Antibody Fv variants against a helix-turn-helix DNA binding domain protein

The target is a helix-turn-helix DNA binding domain protein.

Target sequence: MASKAKCETTEYAGMLRRMIRAYGRRVGDADVEDLAVMLEVQRELDAAIQAAVDSQRENHGRSWADIARATGTSRQAAQKKYGV

Starting antibody Fv: VH: EVQLVESGGGLVQPGGSLRLSCAASGFFFNIFPMNWVRQAPGKGLEWVGEIRSKESSYTTHYAESVKGRFTISRDDSKNSLYLQMNSLKTEDTAVYYCARYTDYSTDGGPGTEGLDPWGQGTTVTVSS VL: DIVMTQTPLSLSVTPGQPASISCKSSQSLLDEFETSLLNWVLQKPGQSPQRLIYEATDRLSGVPDRFSGSGSGTDFTLKISRVEAEDVGVYYCMQVYSRPTFGQGTKLEIK

Computed backbone of the complex, before any changes:
Amino acid sequence: MASKAKCETTEYAGMLRRMIRAYGRRVGDADVEDLAVMLEVQRELDAAIQAAVDSQRENHGRSWADIARATGTSRQAAQKKYGV
Amino acid sequence: EVQLVESGGGLVQPGGSLRLSCAASGFFFNIFPMNWVRQAPGKGLEWVGEIRSKESSYTTHYAESVKGRFTISRDDSKNSLYLQMNSLKTEDTAVYYCARYTDYSTDGGPGTEGLDPWGQGTTVTVSS
Amino acid sequence: DIVMTQTPLSLSVTPGQPASISCKSSQSLLDEFETSLLNWVLQKPGQSPQRLIYEATDRLSGVPDRFSGSGSGTDFTLKISRVEAEDVGVYYCMQVYSRPTFGQGTKLEIK
Repeated sequence: MASKAKCETTEYAGMLRRMIRAYGRRVGDADVEDLAVMLEVQRELDAAIQAAVDSQRENHGRSWADIARATGTSRQAAQKKYGV
Repeated sequence: EVQLVESGGGLVQPGGSLRLSCAASGFFFNIFPMNWVRQAPGKGLEWVGEIRSKESSYTTHYAESVKGRFTISRDDSKNSLYLQMNSLKTEDTAVYYCARYTDYSTDGGPGTEGLDPWGQGTTVTVSS
Repeated sequence: DIVMTQTPLSLSVTPGQPASISCKSSQSLLDEFETSLLNWVLQKPGQSPQRLIYEATDRLSGVPDRFSGSGSGTDFTLKISRVEAEDVGVYYCMQVYSRPTFGQGTKLEIK
């Protein structure tokens, strides 16, 4: 009975975008200090992007050219931003 | 620029078969669900079916009116979507559009959850 | 399937005058984030459909601000504050809460 089917990554992204929009509306009507928490959430997303780039490079053999194409930058810019 | 271009339409007799193609460019075709929508002459839009990405093992779903007769497939290496139409009926006469299901947007706008873009369409006429 | 009902099916408007199109769904289109998953689509004569409004109220980039969407849940309205010649065509509401379904369309003509 239990399905192994998963939500597709683009579908997951769509849900996340709608949640982010709802969060913004909620914070806009909340206390000003809630903006600080929202910025912390933004930093967590930045860290998740870095981890995703690392995984694509390490676990799936992507070149910096592949990362650049996906992120809409030059190879050099991608390597500078995400390379350590 | 994001583009979809259909081809393969034509005149076919009832009971015949036809295969439509949709060439995609300007976006990461492989990650999006793709759809076929049709429009009979002088009529409104009717969803025909979808094919999901490789992540979902290319699962397909169809409108009841075409189930068992139409098959959607895709070739991600060619950025191409296909519609195989068998056992065609006069009721299948329509302009056929391919459309991307955009559950998130890469064009810098917040447009989400909808069919966008649409191709220009290809005409299928089923007539004796 | 979710049934979408549009009224009117045809509308003839003098240029510069407003137009209003109603769309009603057979069930709520609200998701868990209070977002109504309703699109408005325009098909100009001889062209393929193009999306105008998403989430019931939000215009896509490049859509003039004379177009406005309103409503939530089951009842939706598209308004054009001042109809222009380029606005002629057939307007569809389309739900994407489930498998996409469309209203029957509203043909907008210039009188």

All structures and binding outcomes here are computed predictions, and none has been measured experimentally.

The first variant changes heavy-chain Asp103 to Ile in CDR-H3, with each chain numbered sequentially. The aspartate lies against target Thr10 and Glu11, hydrogen bonding to the threonine and to the glutamate's backbone. This replacement is predicted to improve binding, and the variant becomes the parent sequence. Ile103 rests on target Thr10, Ala13 and Gly14. A nonpolar side chain probably suits this patch of small helical residues, and removing a negative charge beside Glu11 may also help.

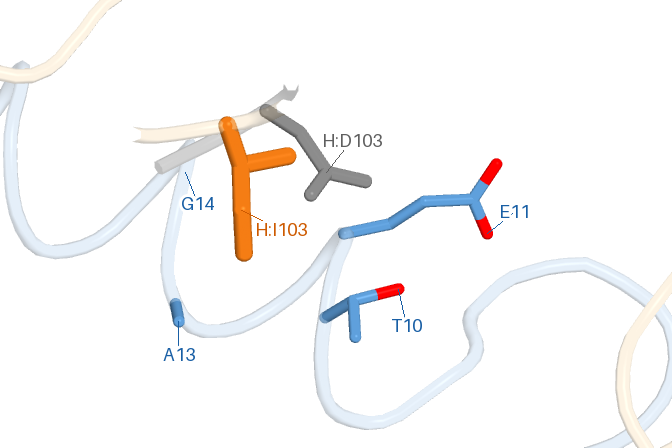
Heavy-chain Asp103 to Ile, with the old side chain in gray, the new one in orange, and target Thr10, Glu11, Ala13 and Gly14 in blue. These views use one predicted model apiece and draw its polar contacts as dashes; only those that persist from model to model count as bonds in the text.

In CDR-H1, the next replacement is heavy-chain Pro33 to Ile. The proline only grazes target Glu8. Predicted affinity rises, and Ile33 joins Ile103 in the parent sequence. The new isoleucine sits against both Glu8 and Glu11 of the target, probably filling space along their side chains that proline leaves open.

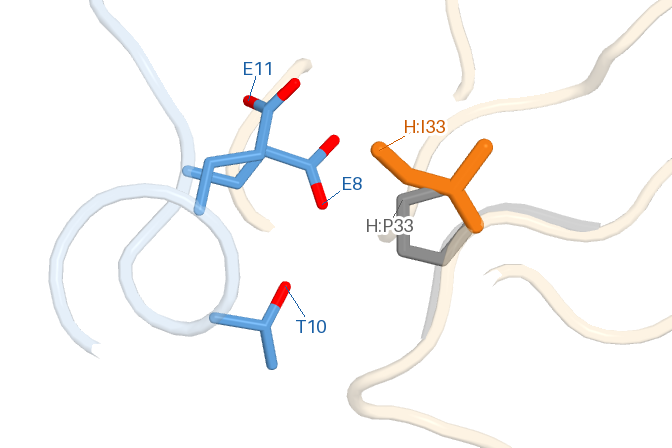
Heavy-chain Pro33 to Ile, beside target Glu8, Thr10 and Glu11.

Two heavy-chain replacements come together, Glu55 to Ser in CDR-H2 and Glu113 to Trp in CDR-H3. Glu55 touches target Glu8 and hydrogen bonds to the side chain and backbone of Thr9, while Glu113 touches target Gly14 and forms a salt bridge with Arg18. The pair is predicted to destabilize the complex severely and is dropped. No reliable pose emerges, so the new contacts are unknown. Losing either glutamate's interactions, or adding tryptophan's bulk, could be responsible.

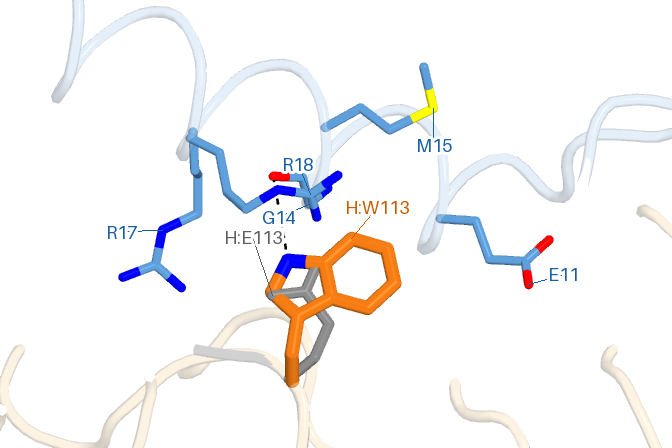
Heavy-chain Glu113 to Trp, with target Glu11, Gly14, Met15, Arg17 and Arg18.

On the light chain, Glu32 to Leu in CDR-L1 is paired with Asp58 to Ser in CDR-L2. Glu32 brushes target Met15, and Asp58 makes a salt bridge with target Arg21. Predicted affinity falls steeply, and the parent sequence stands. The modelled pose is too uncertain to show contacts. Removing a partner of Arg21 is a plausible cause, although the two effects cannot be separated.

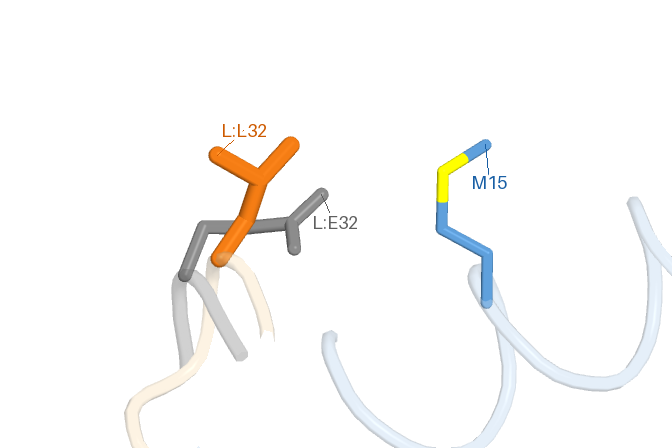
Light-chain Glu32 to Leu near target Met15, with the variant overlaid on the pose of the parent sequence.

Another variant combines heavy-chain Ile33 to Asn with light-chain Glu55 to Trp in CDR-L2. Ile33 contacts target Glu8 and Glu11, and this glutamate forms a salt bridge with target Arg21. Together they are predicted to weaken binding greatly, and neither is kept. Asn33 hydrogen bonds to Glu8, while Trp55 lies across target Arg17, Arg18 and Arg21. These contacts apparently cannot make up for the lost salt bridge, the lost isoleucine packing, or both.

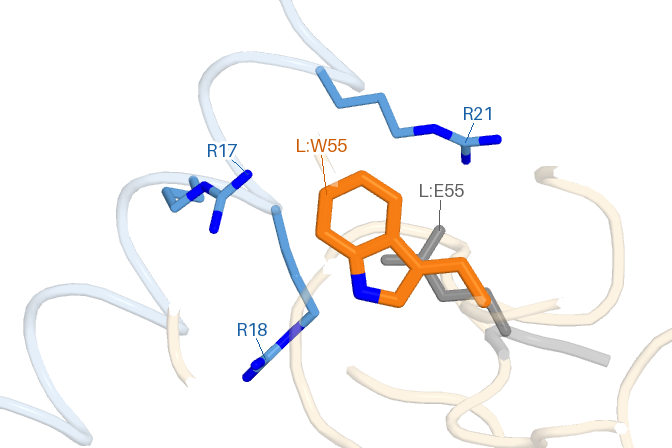
Light-chain Glu55 to Trp, beside target Arg17, Arg18 and Arg21.

Heavy-chain Glu55 to Leu is tried with heavy-chain Thr112 to Ser in CDR-H3. Glu55 holds target Thr9 through hydrogen bonds, whereas Thr112 scarcely reaches target Arg18. The variant is predicted to impair binding and is set aside. Leu55 only skims Thr9, Ser112 just reaches target Arg17, and heavy-chain Ser56 loses its packing against target Glu8. The missing hydrogen bonds are the likelier explanation, though Ser112 may contribute.

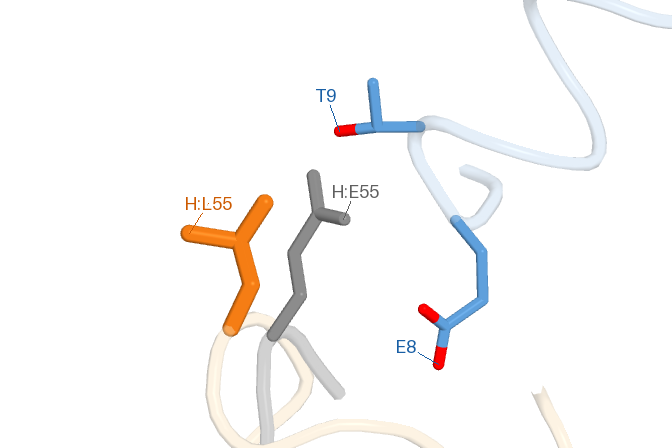
Heavy-chain Glu55 to Leu, beside target Glu8 and Thr9.

Light-chain Asp31 to Glu lengthens a CDR-L1 side chain that lies against target Arg18 and forms a salt bridge with it. Predicted affinity is about the same, so Asp31 stays. The glutamate makes the same contacts, which suggests that either acid can serve here.

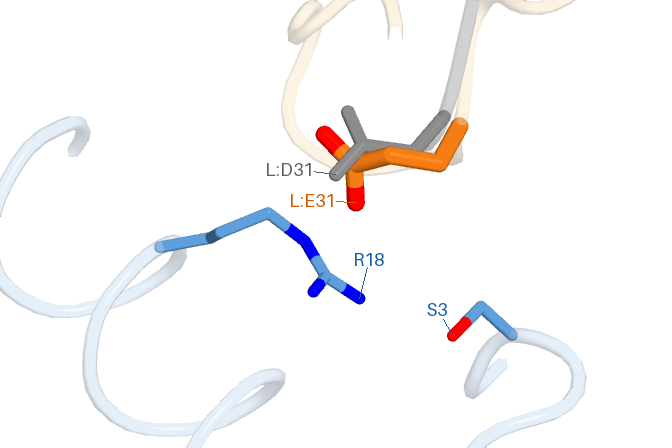
Light-chain Asp31 to Glu, with target Ser3 and Arg18.

Also in CDR-L1, light-chain Leu37 to Glu puts an acid where leucine rests on target Arg18. Binding is predicted to be essentially unchanged, and the parent sequence keeps leucine. Glu37 retains the contact and adds a salt bridge, while light-chain Asp31 loses its packing on that arginine. Arg18 already has acidic partners, so another may add little.

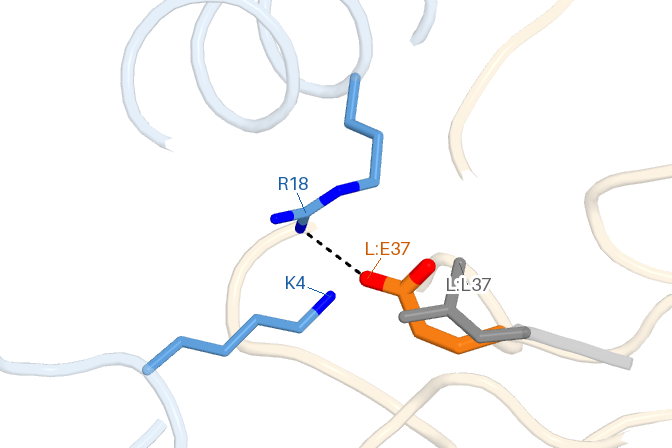
Light-chain Leu37 to Glu, with target Lys4 and Arg18.

Heavy-chain Ser53 to Glu alters a CDR-H2 residue that hydrogen bonds to target Glu8 through both backbone and side chain. The replacement is predicted to destabilize the complex strongly and is discarded. Glu53 presses against Glu8 without those bonds, and heavy-chain Ile33 and Arg52 lose their packing there. Repulsion between the acids, along with crowding, probably disturbs the site.

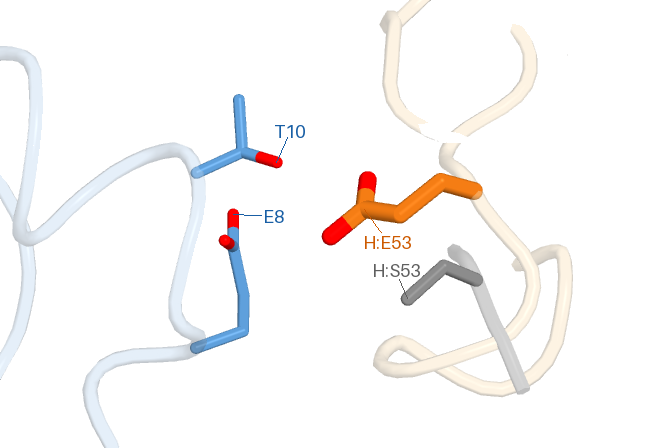
Heavy-chain Ser53 to Glu, beside target Glu8 and Thr10.

Heavy-chain Ser53 to Arg exchanges the same hydroxyl, bonded to target Glu8, for a long, positive side chain. Predicted affinity falls, and serine is retained. Arg53 keeps the backbone bond, lies against Glu8 and hydrogen bonds to target Thr10, but heavy-chain Ile33 loses contact with Glu8. Even a complementary charge seems unable to offset the added bulk and lost hydroxyl.

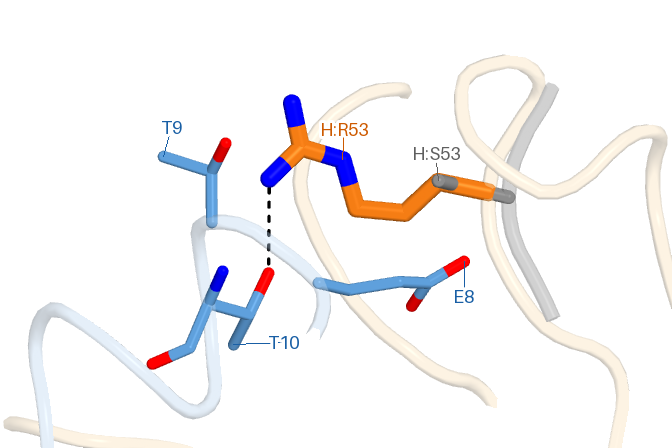
Heavy-chain Ser53 to Arg, with target Glu8, Thr9 and Thr10.

With heavy-chain Ser53 to Asp, a short acid takes the place of the serine that holds target Glu8. This is predicted to impair binding severely, leaving the parent sequence as it is. The backbone bond survives, but Asp53 brings negative charge close to Glu8, and heavy-chain Ile33 no longer touches target Glu11. Both acids cost more than arginine, so the position appears to favor a small hydrogen bond donor and to tolerate negative charge least.

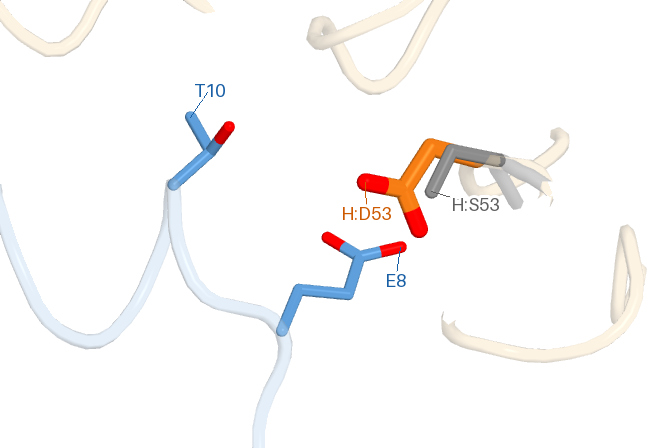
Heavy-chain Ser53 to Asp, beside target Glu8 and Thr10.

Heavy-chain Glu55 to His is a single replacement of the acid that hydrogen bonds to target Thr9 while sitting near the like charge of Glu8. It is predicted to weaken binding and is not adopted. His55 makes only glancing contact with Thr9, and heavy-chain Ser56 loses its packing on Glu8. The bonds to Thr9 seem to be worth more than any relief from repulsion.

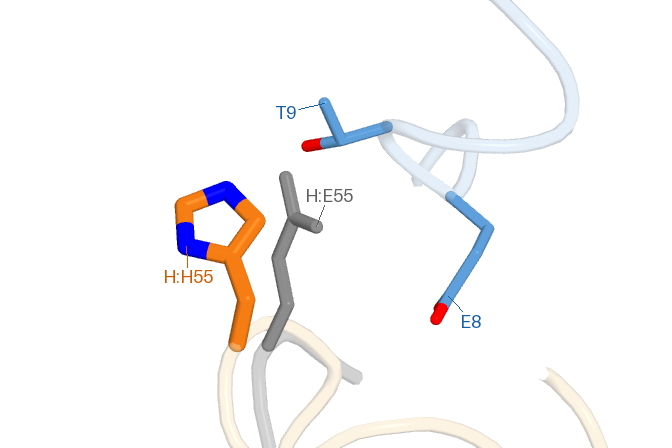
Heavy-chain Glu55 to His, with target Glu8 and Thr9.

The next variant joins heavy-chain Glu113 to Asp with light-chain Thr35 to Val in CDR-L1. Glu113 touches target Gly14 and pairs with the charge of Arg18, against which Thr35 also rests. Predicted affinity holds roughly level, and the parent sequence is unchanged. Asp113 gives up Gly14 but keeps the salt bridge, and Val35 still contacts Arg18. Preserving charge at one position and shape at the other is probably enough.

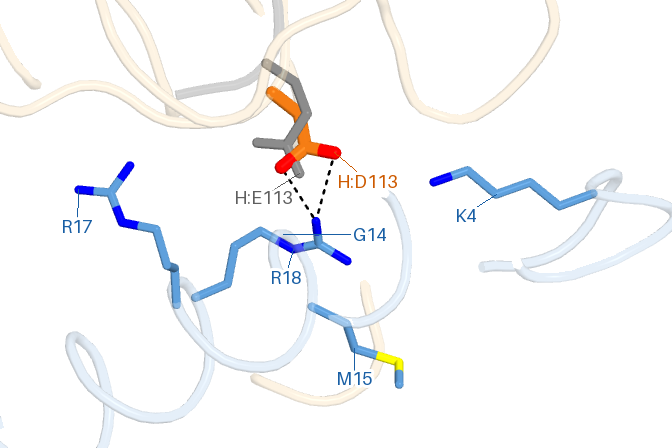
Heavy-chain Glu113 to Asp, with target Lys4, Gly14, Met15, Arg17 and Arg18.

Heavy-chain Glu55 to Ala is combined with light-chain Phe33 to Trp in CDR-L1. The glutamate bonds to target Thr9, and the phenylalanine nestles against target Met15, Arg18 and Met19. A large fall in predicted affinity follows, so both original residues stay. Ala55 has no consistent contact with the target, and Trp33 keeps the methionines but loses Arg18. Every variant lacking heavy-chain Glu55 fares worse, so its loss probably contributes, and the tryptophan's own effect is unresolved.

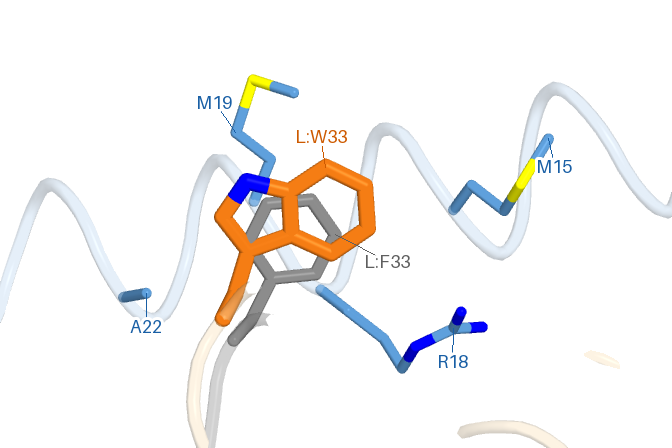
Light-chain Phe33 to Trp, with target Met15, Arg18, Met19 and Ala22.

Adjacent CDR-H3 residues change in a variant carrying heavy-chain Thr112 to Gly and Glu113 to Asp. Thr112 has marginal contact with target Arg18, while Glu113 forms a salt bridge with it and touches Gly14. The combination is predicted to stabilize the complex and becomes the parent sequence. Asp113 keeps the salt bridge, Gly112 makes no lasting contact, and heavy-chain Gly111 loses a backbone hydrogen bond to target Arg17. These contacts do not explain the gain. Glycine may let the loop bend more easily, but neither replacement is tested alone.

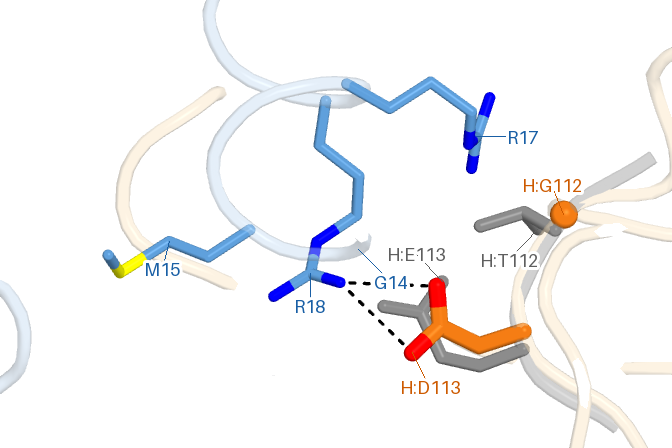
Heavy-chain Thr112 to Gly and Glu113 to Asp, with target Gly14, Met15, Arg17 and Arg18.

In CDR-H2, heavy-chain Ser56 to Asn changes a residue that touches target Glu8 and hydrogen bonds to it. Predicted binding hardly shifts, and Ser56 remains. Asparagine preserves both interactions, suggesting that either small polar side chain fits.

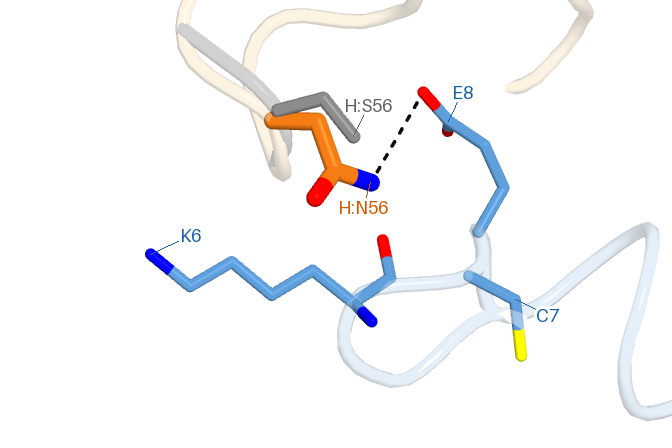
Heavy-chain Ser56 to Asn, with target Lys6, Cys7 and Glu8.

The best design overall carries heavy-chain Pro33 to Ile, Asp103 to Ile, Thr112 to Gly and Glu113 to Asp. It is predicted to bind far better than the starting Fv, and its interface is modelled with confidence.

Final sequence: VH: EVQLVESGGGLVQPGGSLRLSCAASGFFFNIFIMNWVRQAPGKGLEWVGEIRSKESSYTTHYAESVKGRFTISRDDSKNSLYLQMNSLKTEDTAVYYCARYTIYSTDGGPGGDGLDPWGQGTTVTVSS VL: DIVMTQTPLSLSVTPGQPASISCKSSQSLLDEFETSLLNWVLQKPGQSPQRLIYEATDRLSGVPDRFSGSGSGTDFTLKISRVEAEDVGVYYCMQVYSRPTFGQGTKLEIK

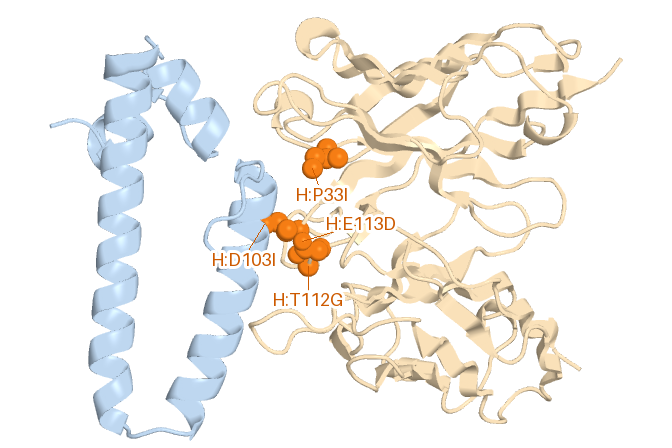
The whole final complex, with the target in pale blue, the antibody in pale orange, and side chains that differ from the start as orange spheres.

From target Glu8 to Gly14, the predictions favor close hydrogen bonding flanked by nonpolar packing. Heavy-chain Ser53 and Glu55 supply bonds to Glu8 and Thr9, and no tested substitute matches either. Heavy-chain position 56 accepts serine or asparagine, and isoleucine is favored at heavy-chain positions 33 and 103. Heavy-chain Arg52 pairs with target Glu11, while heavy-chain Ile31 and Phe32 meet target Thr10, although their importance is untested.

Around target Arg18 and Arg21, the predictions favor keeping acidic partners. Either Asp or Glu serves Arg18 at heavy-chain 113 and light-chain 31, with heavy-chain Gly112 and Asp113 the preferred combination. Light-chain Glu55 and Asp58 serve Arg21, and light-chain Phe33 covers target Met15 and Met19, though support for these three comes from paired replacements. An extra acid at light-chain 37 brings no predicted gain. The predictions argue against bulk or negative charge at heavy-chain 53, against giving up the bonds to target Thr9, and, less certainly, against trading the arginines' acidic partners for neutral or aromatic side chains.